# Editing an antibody Fv against the C2 domain of rat extended synaptotagmin-1

Target sequence: QVNSLIQTQKSSELAAALLSVYLERSEDLPLRKGTKPPSPYAILTVGETSHKTKTVSQTSAPIWEESASFLIRKPHAESLELQVRGEGTGTLGSISLPLSELLQEEQLCLDRWFALSG

Starting Fv, numbered sequentially along each chain: VH: QVQLQQSGPGLVKPSQTLSLTCAISGDSITTRYILWNWIRQSPSRGLEWLGRIYYRDSWRNDYALSVKSRITINPDTSKNQFSLQLNSVTPEDTAVYYCARFQIPQKDAFDIWGQGTLVTVSS VL: DIQMTQSPSSLSASVGDRVTITCRASQTVDYFLAWYQQKPGKAPKLLIYAAFILESGVPSRFSGSGSGTDFTLTISSLQPEDFATYYCQQSYSGYTFGQGTKVEIK

Modelled complex:
């Protein structure tokens, strides 16, 4: 699971939206070989633009507290991709969030734990 | 409507401790995604961030490297206030001190400021 | 630290003029850039955040543009109340402010 605050704000002058993402932390990440904690980092991606967090050594519950922003021109057609990886071990989990889901929120904001698949 | 009201003495002698308080109304000091800051302004250094405090599962602080050895920021949840203490002051610490609210990730900016307190460090 | 450099340091302009102030970061700050207005004896007031988004209550004659390292604050038609000092500030890594641009009425 990943705890994140995701918001969008529009600018009429640019005909675009700014997607703001705060990635706080994760919990219950898979252990290596069933017993060793990973060294996790996250990659946030929208289209061709990505943000990579710092790596937190040897934990299944990393705390990142990092912000990223993305300029969005087609919010009804784009998704925020979040991938959690272990340094030297590959993908630990992922989620894809269609931005259309965010646009359906009254405050244009999602603040929750997101389940990772994978 | 959120307002920040500062208090504290405006004259401090060299080597003593500068001490200011910022009272918050219209918001809670523990509001998630709000960071509470101290910033100062002087002719020689301009606007200079000093440090912040915020609540997650516990209180967390970050301090500017230039003052890290001398600065403390404490919360007072019962009074909805936070403080600044700067030890061992010199005349170079003379400045107008501001408390300010920083909102993540919506703005990533200081959107509410206290009124400012001129603190003069002089014999 | 990321250094923020404003240009010009001061300028004189007449009411109705278009005023442009620039801010350059020593390394990328993406969209983590804010603009503030400060009048003598007062605290800074947020004008623009995220490089281009107007703070609520700020007149539409103010606009911001840029990303990465080069940013511009524009006042499309200068008014008497815009006589102030303007600061940029980055929040990508730490918080650092530009040195200010004083706008004076000619």

All structures and binding outcomes described here were predicted by computation, and none was measured in an assay.

## H:P105A

Predicted affinity increased with H:P105A, and this variant became the current lead. In CDR-H3, the proline had rested against target strand residues L5, S20 and Y22 (target residues carry no chain prefix). Alanine kept only L5 of these but made a backbone hydrogen bond to Q7, while L:F32 gained contact with S69. Proline lacks a backbone NH, so freeing the backbone to bond may have outweighed the lost packing.

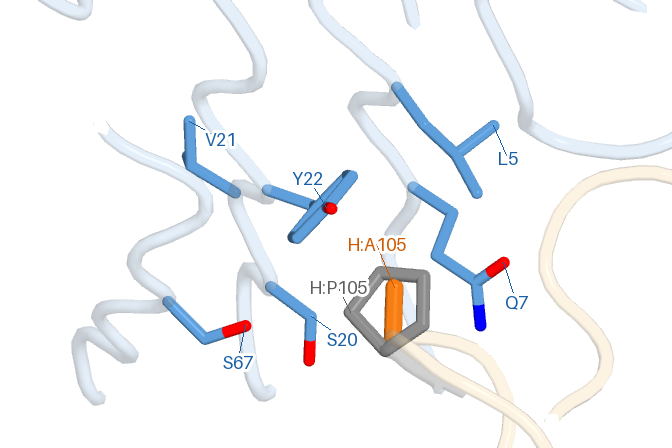
H:P105A near target L5, Q7, S20 and Y22, with the old side chain gray, the new one orange and target residues blue. Each close-up shows one of several predicted models, with close polar atoms joined by dashes; the text follows the consensus of the predictions, so the two can differ.

## L:Y31R

The L:Y31R variant ranked worse than the current lead and was dropped. The CDR-L1 tyrosine had lain against target L18 and L71, whereas arginine only grazed them and S69. Nearby, L:F52 lost S11 and L:I53 lost Q9. A flexible, charged side chain was probably a poor substitute for a ring on this leucine patch.

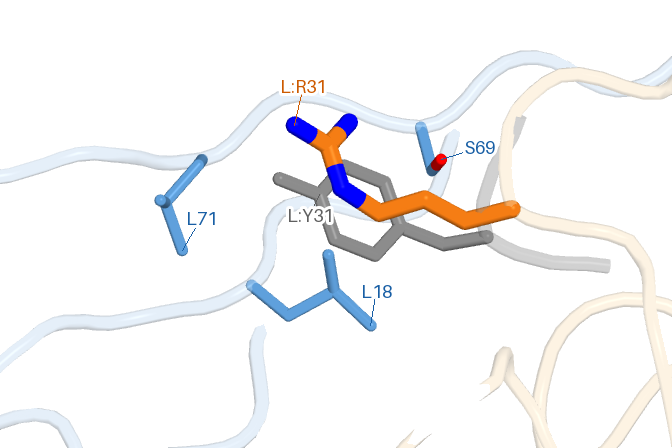
L:Y31R with target L18, S69 and L71.

## H:R56S, H:A105S, L:F32N and L:F52M

Together, these edits were expected to hurt badly, and none was kept. The variant could not be placed reliably on the target. It gave up the H:R56 salt bridge to E24, the L:F32 ring against S67, A68 and S69, and the L:F52 ring against S11 and L14. It also put a hydroxyl at H:105, near hydrophobic L5. Any of these could have contributed.

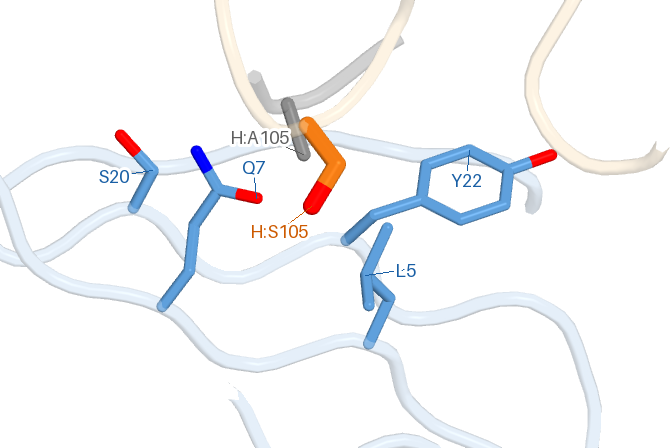
H:A105S overlaid on the earlier design's pose, with target L5, Q7, S20 and Y22.

## H:Y33D, H:A105K, L:Y31K and L:F32H

This variant ranked far worse and was discarded. No dependable binding mode emerged. In the current lead, H:Y33 touched L5 and Y22 and hydrogen-bonded to D111, H:A105 touched L5, and L:Y31 covered L18 and L71. Putting charges at all these largely nonpolar contacts was a plausible cause, though the effect of histidine at L:32 could not be separated.

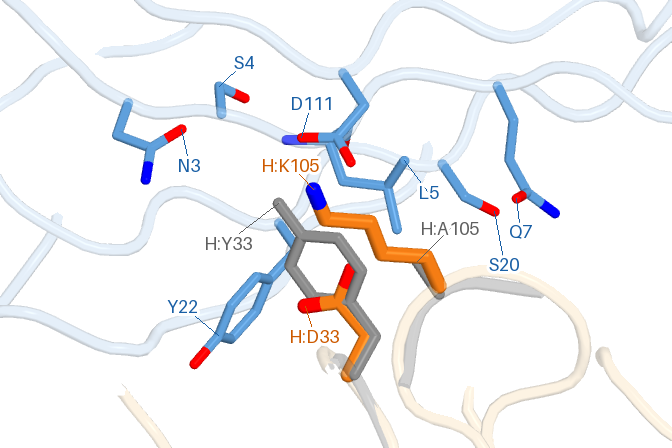
H:A105K and H:Y33D overlaid on the earlier design's pose, with target L5, Q7, Y22 and D111.

## H:Y33L, H:A105I, H:Q106I and L:F32R

Predicted affinity decreased with this set, so the current lead stood. H:L33 kept L5 and Y22 but could not hydrogen-bond to D111. H:I105 spread across L5, S20, V21 and Y22, yet the backbone bonds from H:105 and H:106 to Q7 disappeared. L:R32 bonded to the S67 backbone but left A68 and S69, and H:Y54 lost E65. The extra hydrophobic contact apparently did not repay these losses.

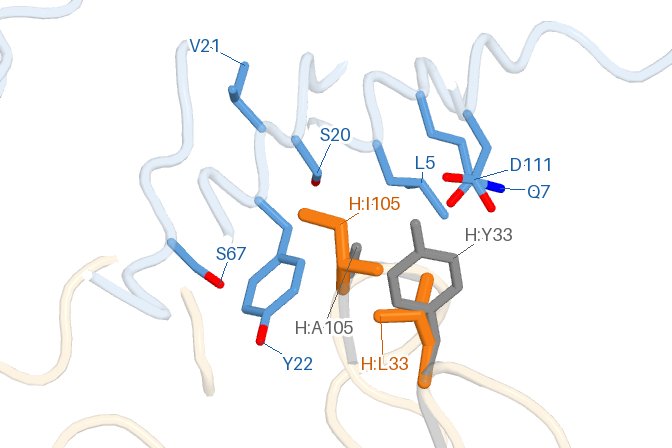
H:A105I and H:Y33L with target L5, Q7, S20, V21, Y22 and D111.

## H:Q106P and L:F32D

A large drop in predicted affinity followed these edits, and both were rejected. The modelled complex was too uncertain to read. H:Q106 had made backbone hydrogen bonds to Q7 and Q9, which proline, rigid and lacking an NH, might disrupt. Aspartate at L:32 also placed a charge where a ring had covered S67 to S69.

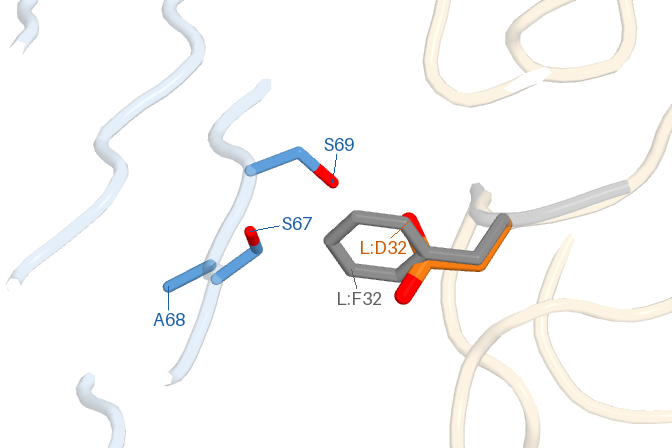
L:F32D overlaid on the earlier design's pose, with target S67, A68 and S69.

## H:Y33N

On its own, H:Y33N ranked worse and was not adopted. The small CDR-H1 asparagine only brushed L5, giving up the tyrosine's contacts with Y22 and D111. H:R56 gained a salt bridge to D111 and H:I104 reached L5, but H:R32 lost its bridge to E24 and H:D62 came near the like-charged E65. In this background, the neighbours seemed to compensate only partly for the missing ring.

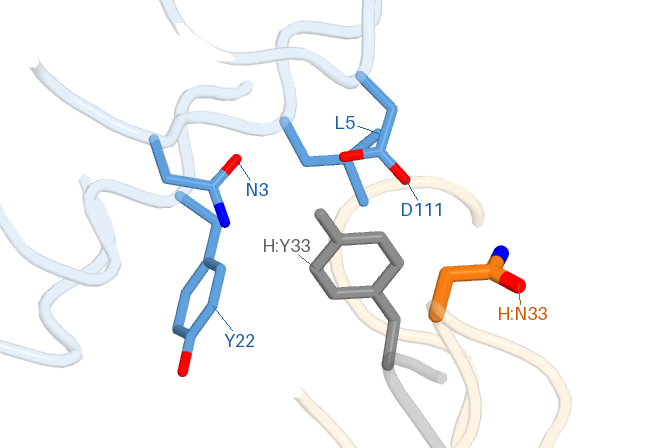
H:Y33N with target N3, L5, Y22 and D111.

## H:Y54K, L:D30G, L:F32L and L:Y92Q

These edits raised predicted affinity and were all carried forward into a new current lead. In CDR-H2, H:Y54 had hydrogen-bonded to E65; lysine formed a salt bridge there and a hydrogen bond to Y22. In CDR-L3, L:Y92 had only skimmed H51, whereas glutamine bonded to the S67 backbone. L:L32 kept S67 with a smaller footprint, L:30 remained marginal, and L:Y31 gained a backbone bond to S69. Better charge pairing and new backbone bonds were plausible reasons, but no edit was tested alone.

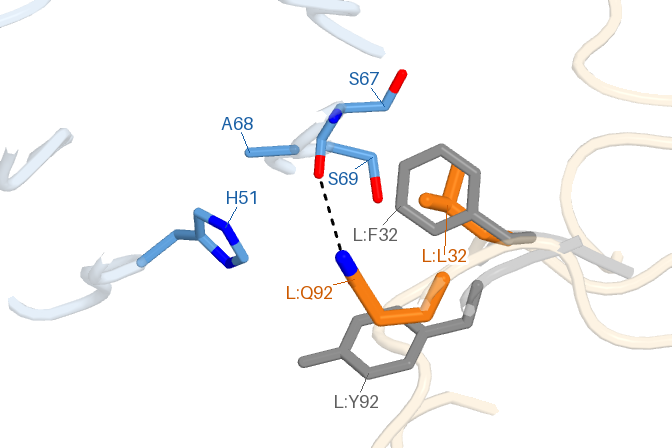
L:F32L and L:Y92Q with target H51, S67, A68 and S69.

## H:R56D, H:I104M, L:Y49Q and L:F52T

The variant with these edits ranked far worse and was set aside. Reversing the charge at H:56 produced a salt bridge to R25 but replaced attraction to E24 with likely repulsion. In CDR-L2, L:T52 bonded to S11 and touched E13 and L14, but lost the ring's reach to L18 and L71. Framework residue L:49 lost its hydrogen bond to Q9, while H:M104 preserved contact with Y22. The charge reversal and reduced leucine coverage were both credible causes.

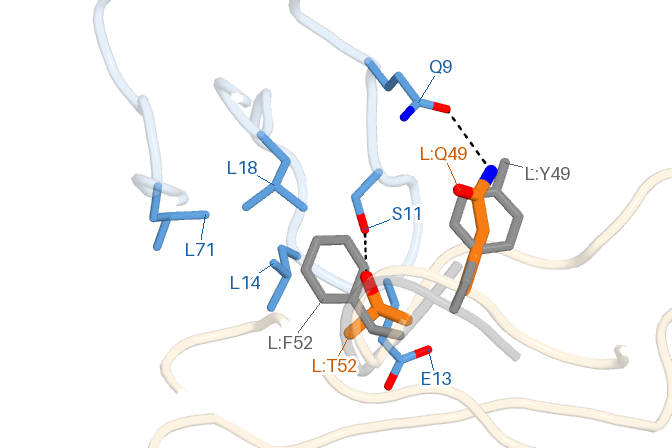
L:F52T and L:Y49Q with target Q9, S11, E13, L14, L18 and L71.

## H:Y33N and H:Q106A

This pair was expected to help, and the variant took over as the current lead. H:N33 again made only faint contact with L5, and H:A106 kept the backbone bond to Q9, which evidently needed no long side chain. H:R52 gained a salt bridge to E65. H:K54 lost its bond to Y22 but gained a bridge to E24, and H:R56 no longer sat close to R25. L:Y49 lost its bond to Q9.

H:Y33N had ranked worse alone, before H:K54 was present. Removing the ring may now have let the basic residues settle onto the acidic patch, or H:Q106A may have supplied the gain.

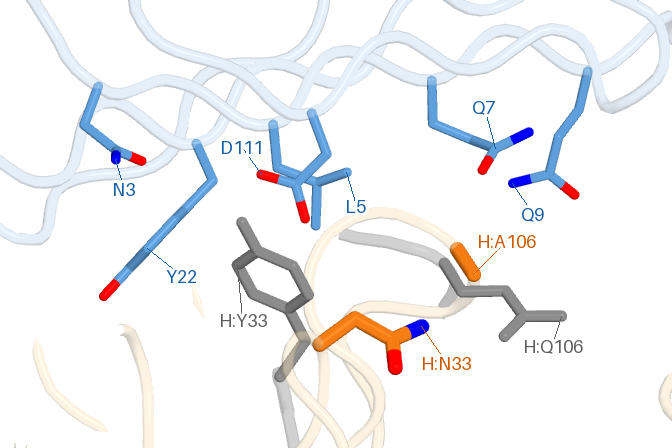
H:Y33N and H:Q106A with target L5, Q7, Q9, Y22 and D111.

## H:R56M, H:R60M, H:I104M and L:Q92N

Predicted affinity fell steeply, and these edits were abandoned. The variant had no trustworthy docked arrangement. Methionine could not reproduce the H:R56 salt bridges to E24 and D111 or its hydrogen bond to N3, which made that edit a natural suspect. However, the H:R60 contact with I63, the H:I104 contacts with L5 and Y22, and the L:Q92 bond to S67 were also at stake.

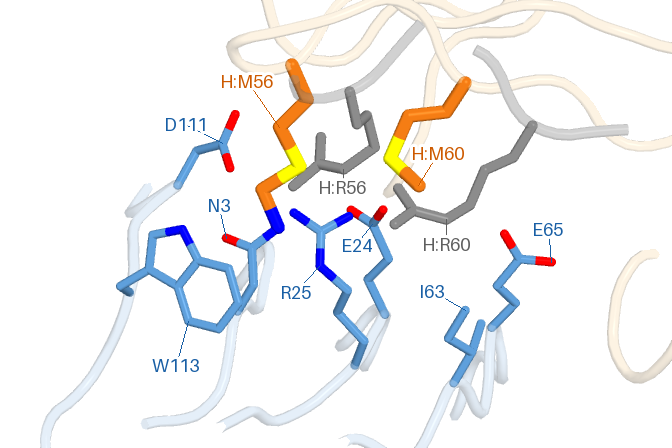
H:R56M and H:R60M with target N3, E24, R25, I63 and D111.

## L:Y31D and L:L32M

These neighbouring edits gave a far worse ranking and were not retained. The binder's position on the target became uncertain. L:Y31 had covered L18, S69 and L71, and L:L32 had met S67 and S69. Methionine was the milder substitution, so aspartate facing the leucines seemed the likelier problem, consistent with the earlier arginine result.

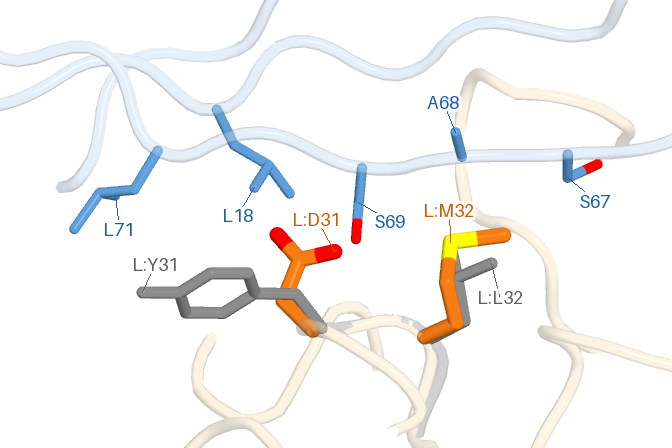
L:Y31D and L:L32M overlaid on the earlier design's pose, with target L18, S67, S69 and L71.

## H:K54Y, H:A106G, H:D108N and L:Y31F

This combination was expected to hurt substantially, leaving the current lead in place. Restoring tyrosine at H:54 exchanged the salt bridges to E24 and E65 for hydrogen bonds to Y22 and E65. H:R60 gained a bridge to E24 but left I63. Other changes looked modest: H:G106 kept the Q9 bond, H:108 stayed peripheral, and L:F31 kept both leucines and the S69 backbone bond while losing its packing against S69. The missing lysine charge was a likely factor, although glycine could also have loosened CDR-H3.

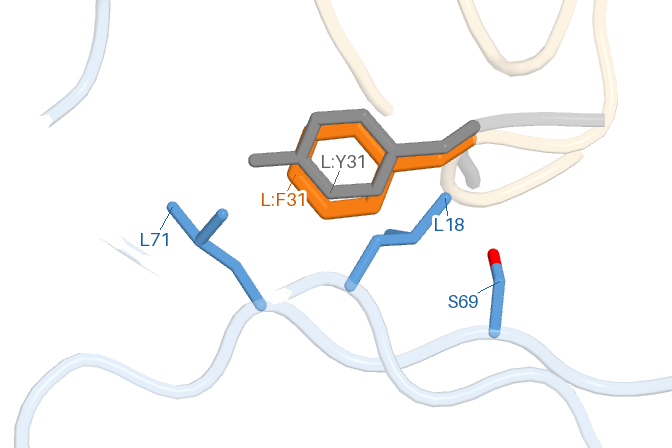
L:Y31F with target L18, S69 and L71.

## L:Y49F

Predicted affinity was essentially unchanged by L:Y49F, so tyrosine stayed. Both rings sat at the fringe of Q9. The tyrosine's hydrogen bond had already gone in the current lead, so its hydroxyl probably had little left to contribute.

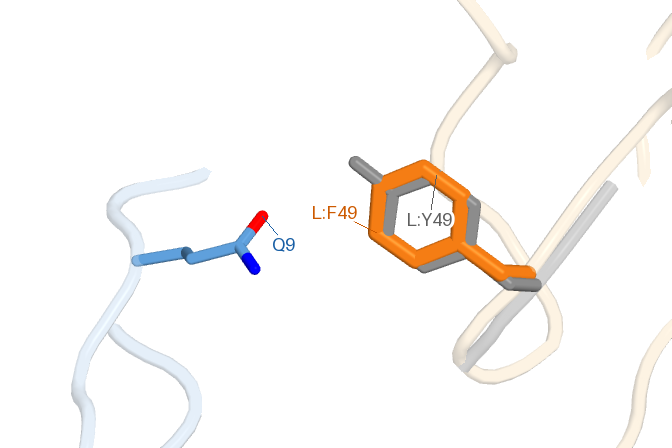
L:Y49F with target Q9.

## L:F52Y and L:I53S

The variant ranked about level with the current lead and did not replace it. L:Y52 kept L14 and touched E13 instead of S11, while L:S53 lost the isoleucine's contact with Q9. L:Y31 gained L14, and H:K54 packed against E24. This edge of the interface appeared tolerant, though opposing effects could have cancelled.

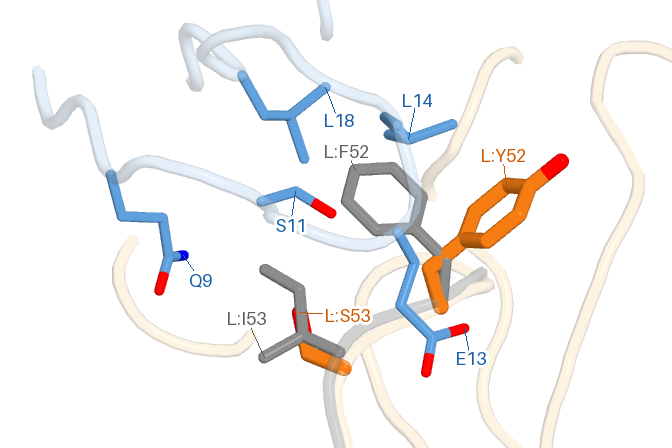
L:F52Y and L:I53S with target Q9, S11, E13, L14 and L18.

## H:R60W

H:R60W sharply decreased predicted affinity and was rejected. Arginine had leaned on I63, despite lying near the like-charged R25; tryptophan scarcely reached I63. H:D57 lost its salt bridge to R25 and H:K54 its packing against E65. New hydrogen bonds from H:N33 to D111 and H:K54 to Y22 did not make up the difference. The bulky ring may have disturbed CDR-H2, or the lost charge may have mattered near the acidic patch.

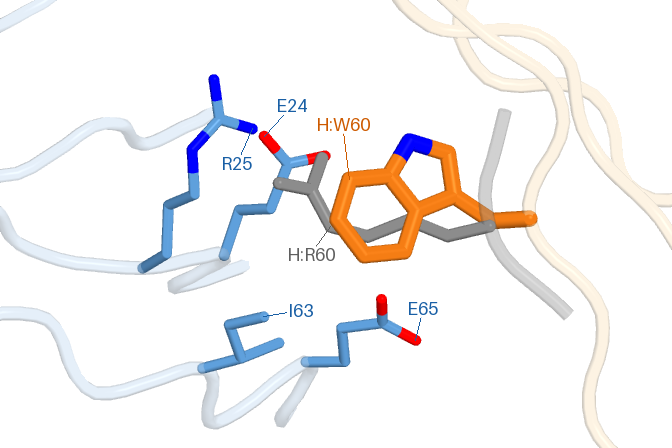
H:R60W with target E24, R25, I63 and E65.

## The final design and what the target favors

The best design carried H:Y33N, H:Y54K, H:P105A, H:Q106A, L:D30G, L:F32L and L:Y92Q. It ranked far better than the start, with a confidently predicted interface.

Final Fv: VH: QVQLQQSGPGLVKPSQTLSLTCAISGDSITTRNILWNWIRQSPSRGLEWLGRIKYRDSWRNDYALSVKSRITINPDTSKNQFSLQLNSVTPEDTAVYYCARFQIAAKDAFDIWGQGTLVTVSS VL: DIQMTQSPSSLSASVGDRVTITCRASQTVGYLLAWYQQKPGKAPKLLIYAAFILESGVPSRFSGSGSGTDFTLTISSLQPEDFATYYCQQSQSGYTFGQGTKVEIK

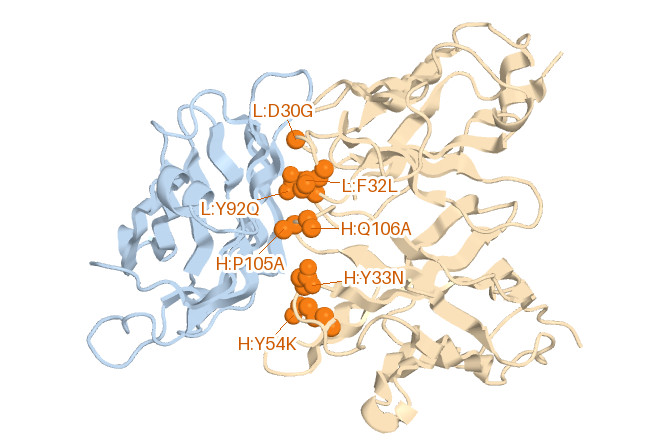
The whole final complex, with the target pale blue, the binder pale orange and side chains that differ from the start as orange spheres.

The predictions favored basic side chains facing the target's acidic residues: H:R32 and H:R56 at D111, H:K54 and H:R56 at E24, and H:R52 and H:K54 at E65. H:D57 complemented R25, and arginine was strongly preferred to tryptophan at H:60, beside I63. Every variant that removed a positive charge from CDR-H2 ranked far worse, although only H:R60W did so in isolation.

In CDR-H3, the predictions favored hydrophobic H:I104 against L5 and Y22, followed by alanines at H:105 and H:106 whose backbones bonded to S20 and Q9. Proline is best avoided in that stretch, and added bulk showed no benefit. The preference at H:33 depended on context, with asparagine accepted only alongside other edits.

On the light chain, the predictions favored tyrosine at L:31 over L18 and L71, a nonpolar L:32 against S67 and S69, an aromatic L:52 at L14, and glutamine at L:92 reaching the S67 backbone. L:49 and L:53 appeared more forgiving. Charged side chains at L:31 or L:32 appeared only in variants that ranked worse, so the predictions favor keeping charge off this surface and concentrating it opposite the acidic patch.